# A nanobody against photosystem reaction center subunit H

The binder covered a patch of strands, loops and helix on photosystem reaction center subunit H from Sphingomonas oleivorans, where hydrophobic side chains lay among charged ones. All structures and binding outcomes here came from computation, and none was measured.

Target: MPTDAPSAPPPSAPSHATKPTSRLVASDRVEGAAVYARDGHKLGTVRSFIIDRISGQIVFVVMSVGGFLGLGQKYHPLPWDMLAYDEFKDGYVINFDLDMLHGSPSYRPDDAPEFDEAYGQRIATYYMPSRKADY

Starting nanobody: QVQLQESGGGLVQPGGSLRLSCAASGSISNIYRMGWYRQTPGNQRELVATIFSNGYTNYADSLKGRFTISRENAENTVYLQMNSLKPEDTAIYYCKYVEFVRGPGLEDYWGQGTQVTVSS

Co-folded model of the target and the binder:
């Protein structure tokens, strides 16, 4: 739904590169976007995507957390479907708190794991541990 | 179906105060943020204030301490206390609720608006 409730013309769209207004968004508009916790505090930024080469689907987004001037960063893969765009923040929000992020699988930029099915399952299990029981 | 109803608008003299409230009918269980916007004829709707589910707030810079947003947790009611009102604050004020929805996303709900008129 558009952000406007009345029949009046919508407000002028921001010129920000990260605001998606349709089902499609260019990857360079998402890379570098801020990611926020549900309470509005900034967690980090989108660094990259993990794409299933066969299906073409984005499975995870890699968020860069911490560091100063690019030093001391950690990378946290997240299921892509947990990110919602918030036009107020001109960035993405996830529906969990900082403690969930702190316990999540992460790695340093210079010590990346192999992104295989086992690692992907570890990430998915962390964020949605009841999925296998539900549906 | 969530329906939002603003109240507390009206006519007030310059320097006066009003308190707007916005209540949701129906169930809204996963609020991300709530806020107030205002609009004058011929202009874009502008942000006044936002409050997040944990109480963190943000205000439009131009309103510098005159307006205060707050919420009542039990009923998901949001308030806007407007003090030191000026003729420039005359506008229709809208409340907005933003909910986390299943399938990743946010859903906006808008109120119908309440008129605030600051005039002698």
């Amino acid at each position: 739904m558009p952000t406007d409730a009345p029949s009046a013309p919508p407000p002028s769209a921001p010129s920000h590169a990260t605001k998606p207004t349709s089902r499609l968004v260019a990857s360079d508009r998402v890379e570098g976007a801020a990611v926020y916790a549900r309470d509005g505090h900034k967690l980090g930024t989108v660094r990259s995507f993990i794409i299933d080469r066969i299906s073409g689907q984005i499975v995870f987004v890699v968020m860069s957390v911490g560091g100063f001037l690019g030093l001391g960063q950690k990378y946290h893969p997240l299921p892509w479907d947990m990110l919602a765009y918030d036009e107020f923040k001109d960035g993405y929000v996830i529906n969990f708190d900082l403690d969930m992020l702190h316990g999540s699988p992460s790695y340093r930029p210079d010590d990346a794991p192999e992104f295989d099915e086992a690692y992907g399952q570890r990430i998915a299990t962390y964020y949605m541990p009841s999925r296998k029981a539900d549906y | 179906q969530v329906q939002l109803q603003e109240s507390g608008g009206g006519l007030v003299q310059p320097g006066g105060s009003l308190r707007l409230s916005c209540a949701a009918s129906g169930s809204i269980s996963n609020i991300y943020r709530m806020g107030w916007y205002r609009q004058t004829p011929g202009n874009q709707r502008e942000l006044v204030a936002t409050i997040f589910s944990n109480g963190y707030t943000n205000y439009a810079d131009s309103l510098k301490g005159r307006f205060t947003i707050s919420r009542e947790n039990a009923e998901n009611t949001v308030y806007l206390q407007m003090n030191s009102l000026k003729p420039e604050d005359t506008a229709i004020y809208y409340c907005k609720y933003v909910e986390f929805v299943r399938g990743p996303g946010l859903e906006d709900y808008w109120g119908q608006g309440t008129q605030v008129t600051v005039s002698s």

Numbering runs sequentially along each chain, without an antibody scheme. At the start, the binder's Y32 and R33 engaged the target's strand residue D86, while its F100 lay against target R38, V93, I94 and N95. Its CDR2 faced the target loops carrying D39, G40, F88 and K89.

Each step made replacements in the incumbent, the best design so far, and only improvements were carried forward.

## Step 1: S29R + F52E + N54S

The S29R + F52E + N54S mutant was predicted to bind more avidly than the starting design, and became the incumbent. In CDR1, R29 formed a salt bridge with target D134, where serine had made no steady contact. In CDR2, E52 traded phenylalanine's contacts with target D39, G40, F88 and K89 for a salt bridge to K89, despite the like charge of nearby D86. S54 still touched target D39. The pose shifted, costing binder N58 and L106 some packing. The new charge pairs may have outweighed this, but no replacement was tested alone.

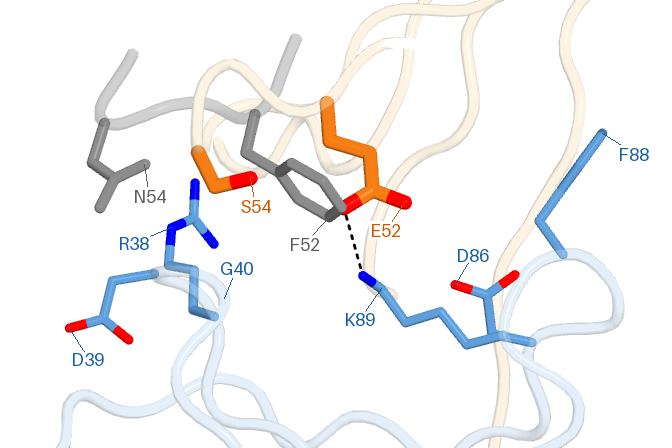
F52E and N54S near target D39, D86, F88 and K89, with old side chains gray, new ones orange and target residues blue. Dashes in these pictures mark polar contacts in a single prediction; some don't hold up in repeat predictions, and the text doesn't count them.

## Step 2: Y32M + F100M + G103I

With Y32M + F100M + G103I swapped in, the binder was predicted to be far weaker, and could not be placed reliably. Y32 had hydrogen-bonded to target D86 and rested on V93, and methionine lacks its hydroxyl. CDR3 also lost the F100 ring and gained bulk at G103, which had only grazed target D81. Any of these could have mattered.

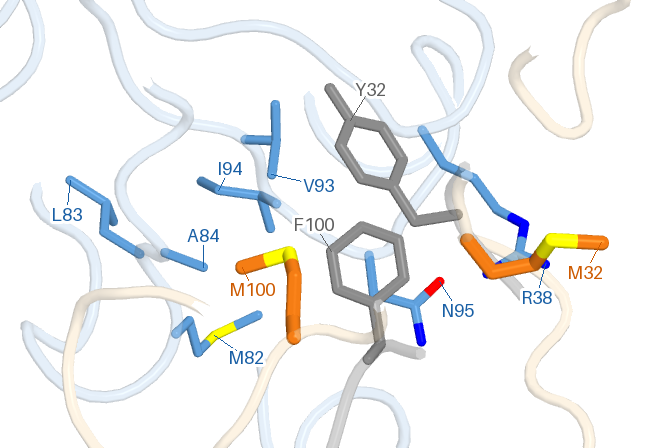
F100M and Y32M, laid onto the earlier pose, near target R38, A84, V93 and N95.

## Step 3: Y32R + Y56W

Following Y32R + Y56W, the target was expected to be bound far worse than by the incumbent. No dependable pose emerged. Arginine could in principle pair with target D86, but might not reproduce tyrosine's fit against V93. Y56 in CDR2 had made no steady contact, though its replacement could not be cleared of blame.

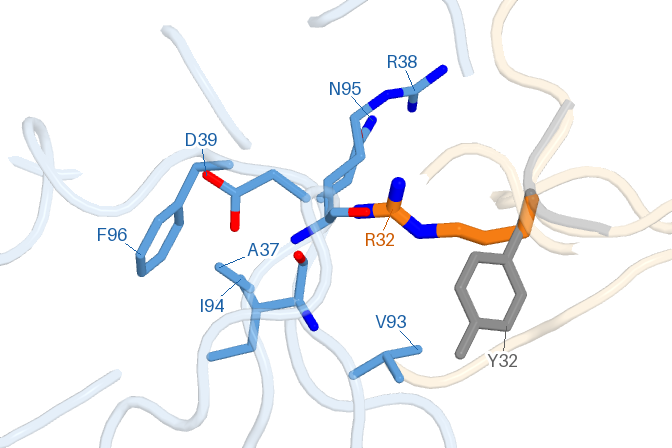
Y32R, laid onto the earlier pose, near target R38, D39, V93 and N95.

## Step 4: R33Y

For predicted binding, R33Y was harmful. Tyrosine kept this CDR1 position's contact with target F88 but lost the salt bridge to D86. Binder N58 settled against F88 in the shifted pose, yet that did not compensate, suggesting that the positive charge mattered.

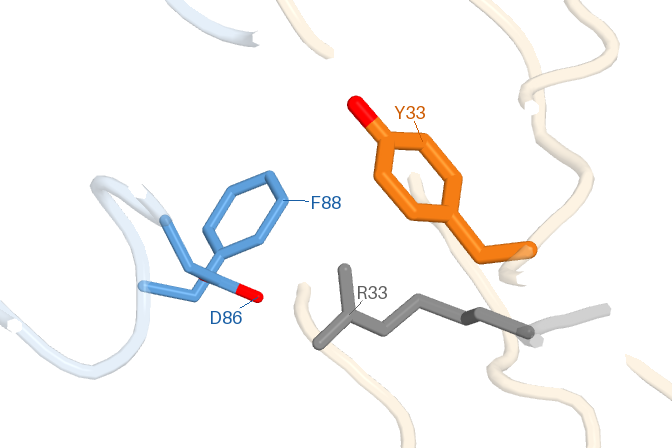
R33Y beside target D86 and F88.

## Step 5: R29W + F100V + V101I

The R29W + F100V + V101I mutant was predicted to bind far less avidly than the incumbent, and its position on the target was uncertain. Tryptophan removed the charge that had paired with target D134, and valine offered much less surface than F100. I101 enlarged a CDR3 residue that had only brushed target Y135. Their effects could not be separated.

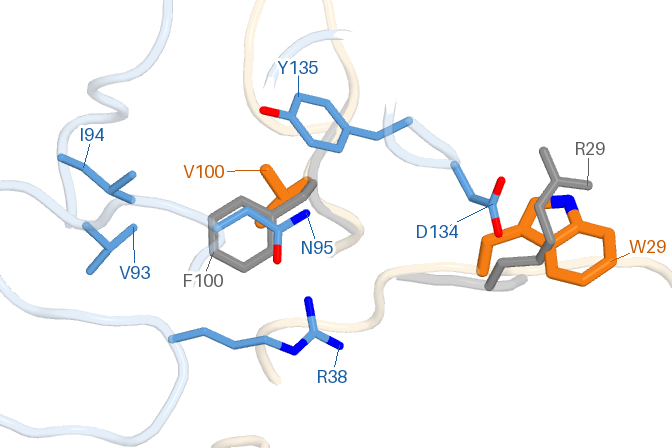
F100V and R29W, laid onto the earlier pose, near target R38, V93, D134 and Y135.

## Step 6: G103D

Swapping in G103D left predicted binding about the same, so the incumbent stayed. Glycine had scarcely reached target D81, and after a shift in pose the aspartate had no steady partner. The loop apparently accommodated a charge without using it.

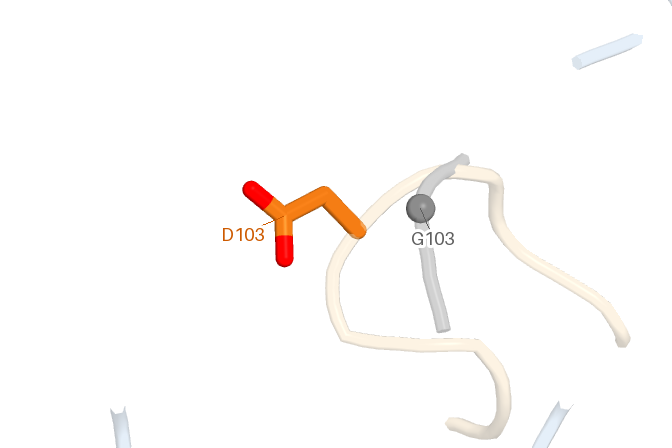
G103D, with the old binder laid onto the new pose and no target residue close enough to draw.

## Step 7: R29K + F100K + R102W

After R29K + F100K + R102W, the target was expected to be held far more weakly, with no trustworthy pose. K29 kept the charge that had paired with target D134, but K100 put a cation where a ring had met target R38 and V93, plausibly a poor match. W102 replaced a CDR3 arginine that had leaned on target Y135, and may also have contributed.

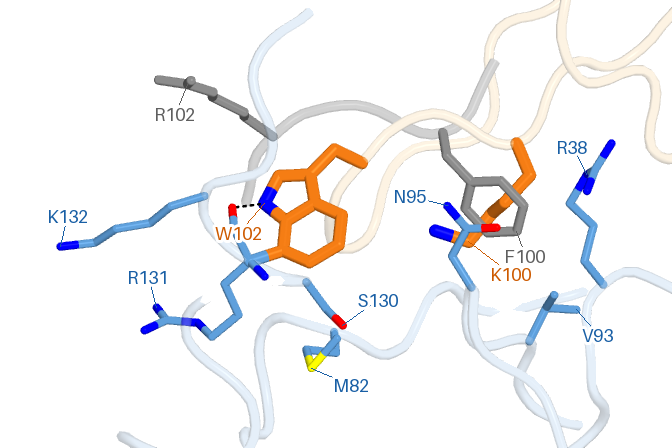
F100K and R102W near target R38, M82, V93 and R131.

## Step 8: E52K + F100Y

For predicted binding, E52K + F100Y was very harmful, and the complex could not be modelled with confidence. K52 reversed the charge that had paired with target K89, while Y100 added a hydroxyl to the ring lying against target V93 and I94. This step alone could not apportion the loss.

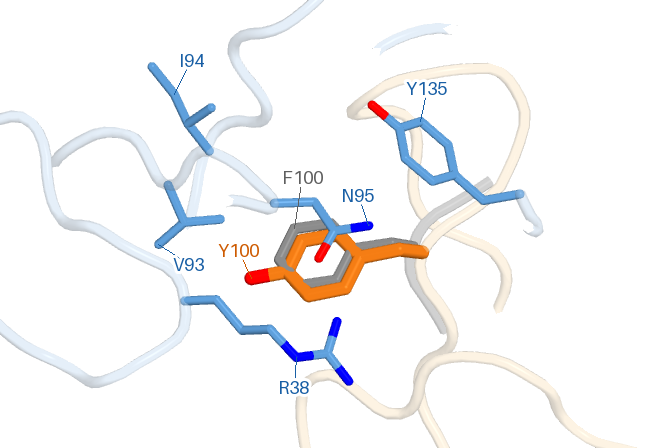
F100Y, laid onto the earlier pose, near target R38, V93, I94 and N95.

## Step 9: R29G + Y32I + Y56W

The R29G + Y32I + Y56W mutant was expected to bind far less avidly, and found no reliable placement. Glycine could not bridge to target D134, and isoleucine, though hydrophobic enough for V93, could not hydrogen-bond to D86 as tyrosine had. The effect of W56 again remained unresolved.

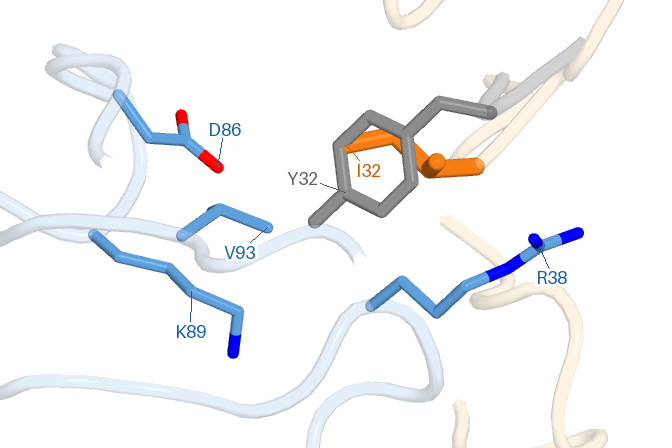
Y32I near target R38, D86, K89 and V93.

## Step 10: R102H

With R102H swapped in, the binder was predicted to bind much like the incumbent, which was retained. In a shifted pose, histidine kept arginine's contact with target Y135 and also touched D134. Arginine's charge therefore seemed dispensable at this stage.

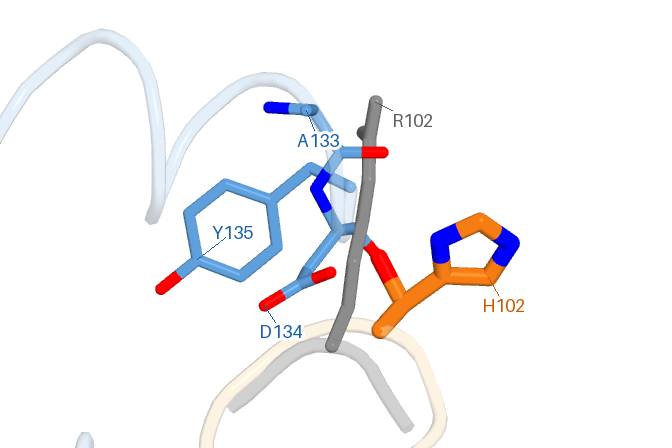
R102H near target A133, D134 and Y135, with the old binder laid onto the new pose.

## Step 11: F100Y

Following F100Y alone, the target was predicted to be bound far worse, and no credible pose remained. The site formed by target R38, V93, I94 and N95 may have lacked room or a partner for the added hydroxyl. This replacement was enough to account for step 8, leaving the effect of E52K unknown.

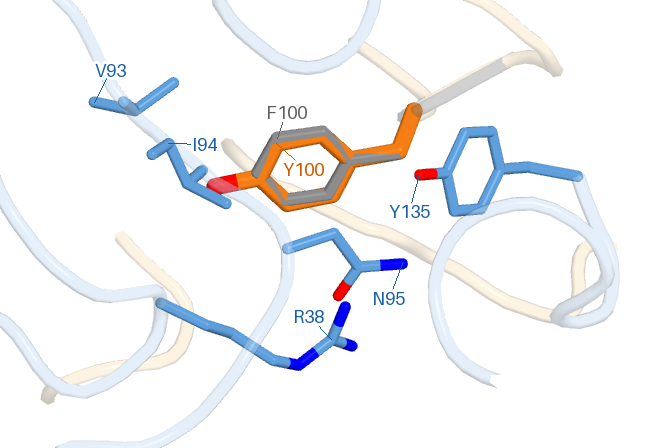
F100Y, laid onto the earlier pose, beside target R38, V93, I94 and N95.

## Step 12: F100L

For predicted binding, F100L was harmful. Leucine kept contact with target R38 and N95 but lost V93 and I94, and binder I31 lost its backbone hydrogen bond to R38. As the pose shifted, binder V101, R102 and G103 gained hydrogen bonds to target N95, R131 and D81, respectively, without making up the loss. The site seemed to prefer a flat, nonpolar ring to a smaller aliphatic group.

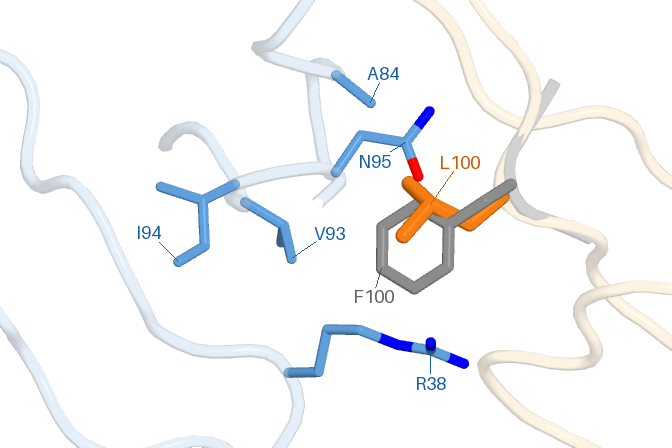
F100L near target R38, V93, I94 and N95, with the old binder laid onto the new pose.

## Step 13: Y32K + S54K + P104D

The Y32K + S54K + P104D mutant was predicted to bind far less avidly, with its placement unresolved. The lysines might have complemented target D86 and D39, but the Y32 ring was lost. D104 also put an acid where proline had touched target D81, a possible source of repulsion. No single cause could be assigned.

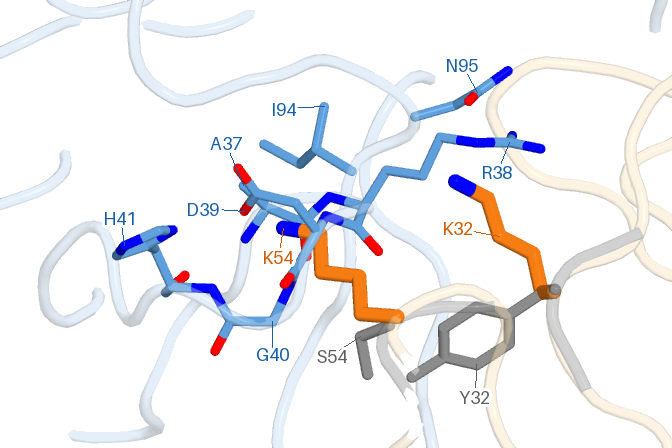
Y32K and S54K, laid onto the earlier pose, near target R38, D39, G40 and N95.

## Step 14: V101F

Swapping in V101F gave a far weaker predicted binder that could not be positioned reliably. Valine had only skimmed target Y135, so lost contacts did not explain the result. The larger ring may have crowded the interface or disturbed CDR3 beside F100.

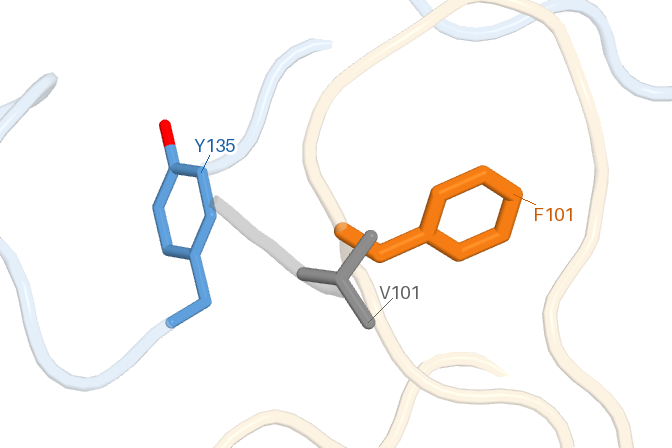
V101F, laid onto the earlier pose, near target Y135.

## Step 15: R33G + F100E

After R33G + F100E, the target was expected to be bound far worse, and no convincing complex formed. Glycine removed the side chain that had engaged target D86 and F88. Glutamate might have paired with target R38, but brought charge toward hydrophobic V93 and I94. Both positions had already proved sensitive individually.

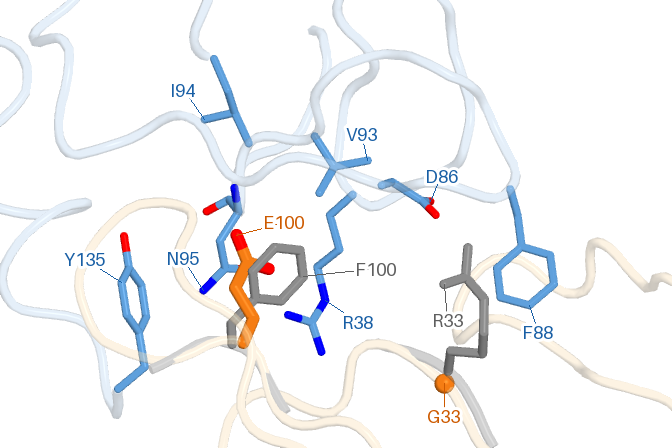
F100E and R33G, laid onto the earlier pose, near target R38, D86, F88 and V93.

## Step 16: I31W + N58Q

For predicted binding, I31W + N58Q was beneficial, and this design became the incumbent. In CDR1, W31 preserved isoleucine's hydrogen bond to target R38, which used the binder's backbone. In CDR2, the longer Q58 rested against target F88, which asparagine had hardly reached. That contact may have helped, but the pose shifted and neither replacement was isolated.

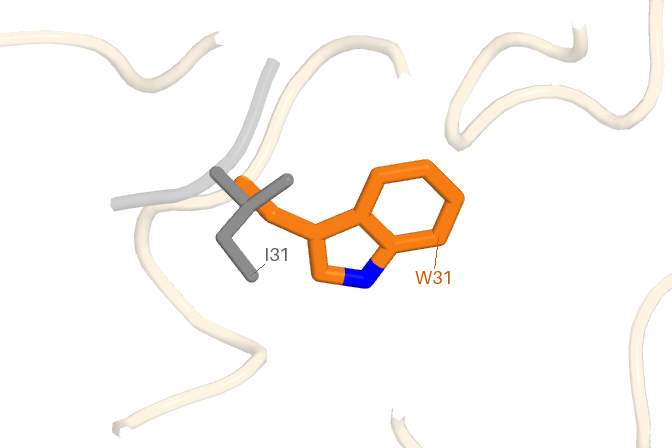
I31W, with no target residue close enough to draw.

## Step 17: P104L

The P104L mutant was predicted to bind more avidly than the incumbent, and replaced it. Proline had touched target D81, whereas leucine made no steady contact. In the shifted pose, binder N30 left target Y135 and hydrogen-bonded to N95, F100 reached target A84, and R102 met target D81. Removing proline's backbone constraint may have let CDR3 settle more favorably.

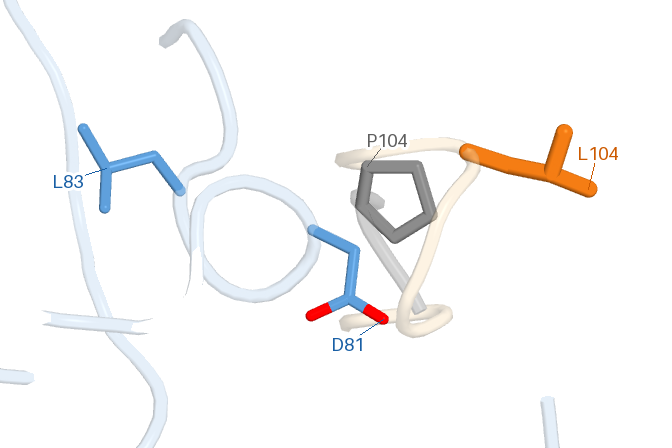
P104L near target D81 and L83.

## What the target wants from a binder

The best design carried S29R + I31W + F52E + N54S + N58Q + P104L. It had a confidently modelled interface and was predicted to bind far better than the start.

Final nanobody: QVQLQESGGGLVQPGGSLRLSCAASGSIRNWYRMGWYRQTPGNQRELVATIESSGYTQYADSLKGRFTISRENAENTVYLQMNSLKPEDTAIYYCKYVEFVRGLGLEDYWGQGTQVTVSS

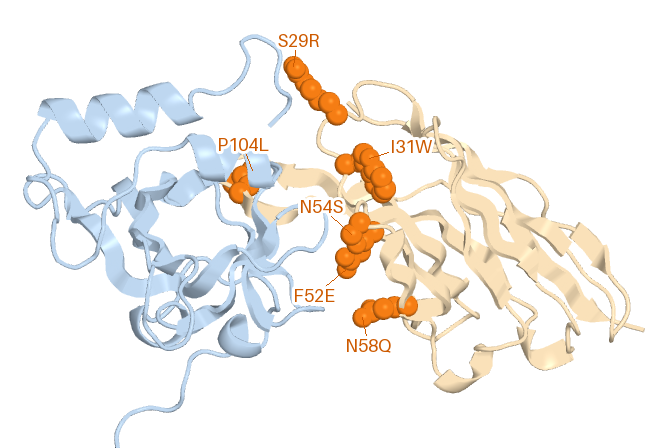
The final complex, with the target pale blue, the binder pale orange and side chains that differ from the start as orange spheres.

The predictions favored phenylalanine at binder position 100, against target R38, A84, V93, I94 and N95, and arginine at 33, pairing with target D86 beside F88. They also supported keeping Y32 for its hydrogen bond to D86 and its contact with V93, although it was never replaced alone.

Around this core, the favored design placed an acid at 52 opposite target K89, serine at 54 by D39 and glutamine at 58 against F88, all introduced in combinations. The R29 salt bridge was not among the final contacts. Leucine was preferred to proline at 104, apparently indirectly. In the final pose, binder R102 and the G103 backbone engaged target D81, so their earlier tolerance of replacement may no longer apply.

The predictions argued against adding a hydroxyl or shrinking the side chain at 100, removing the charge at 33, and placing a bulky ring at 101.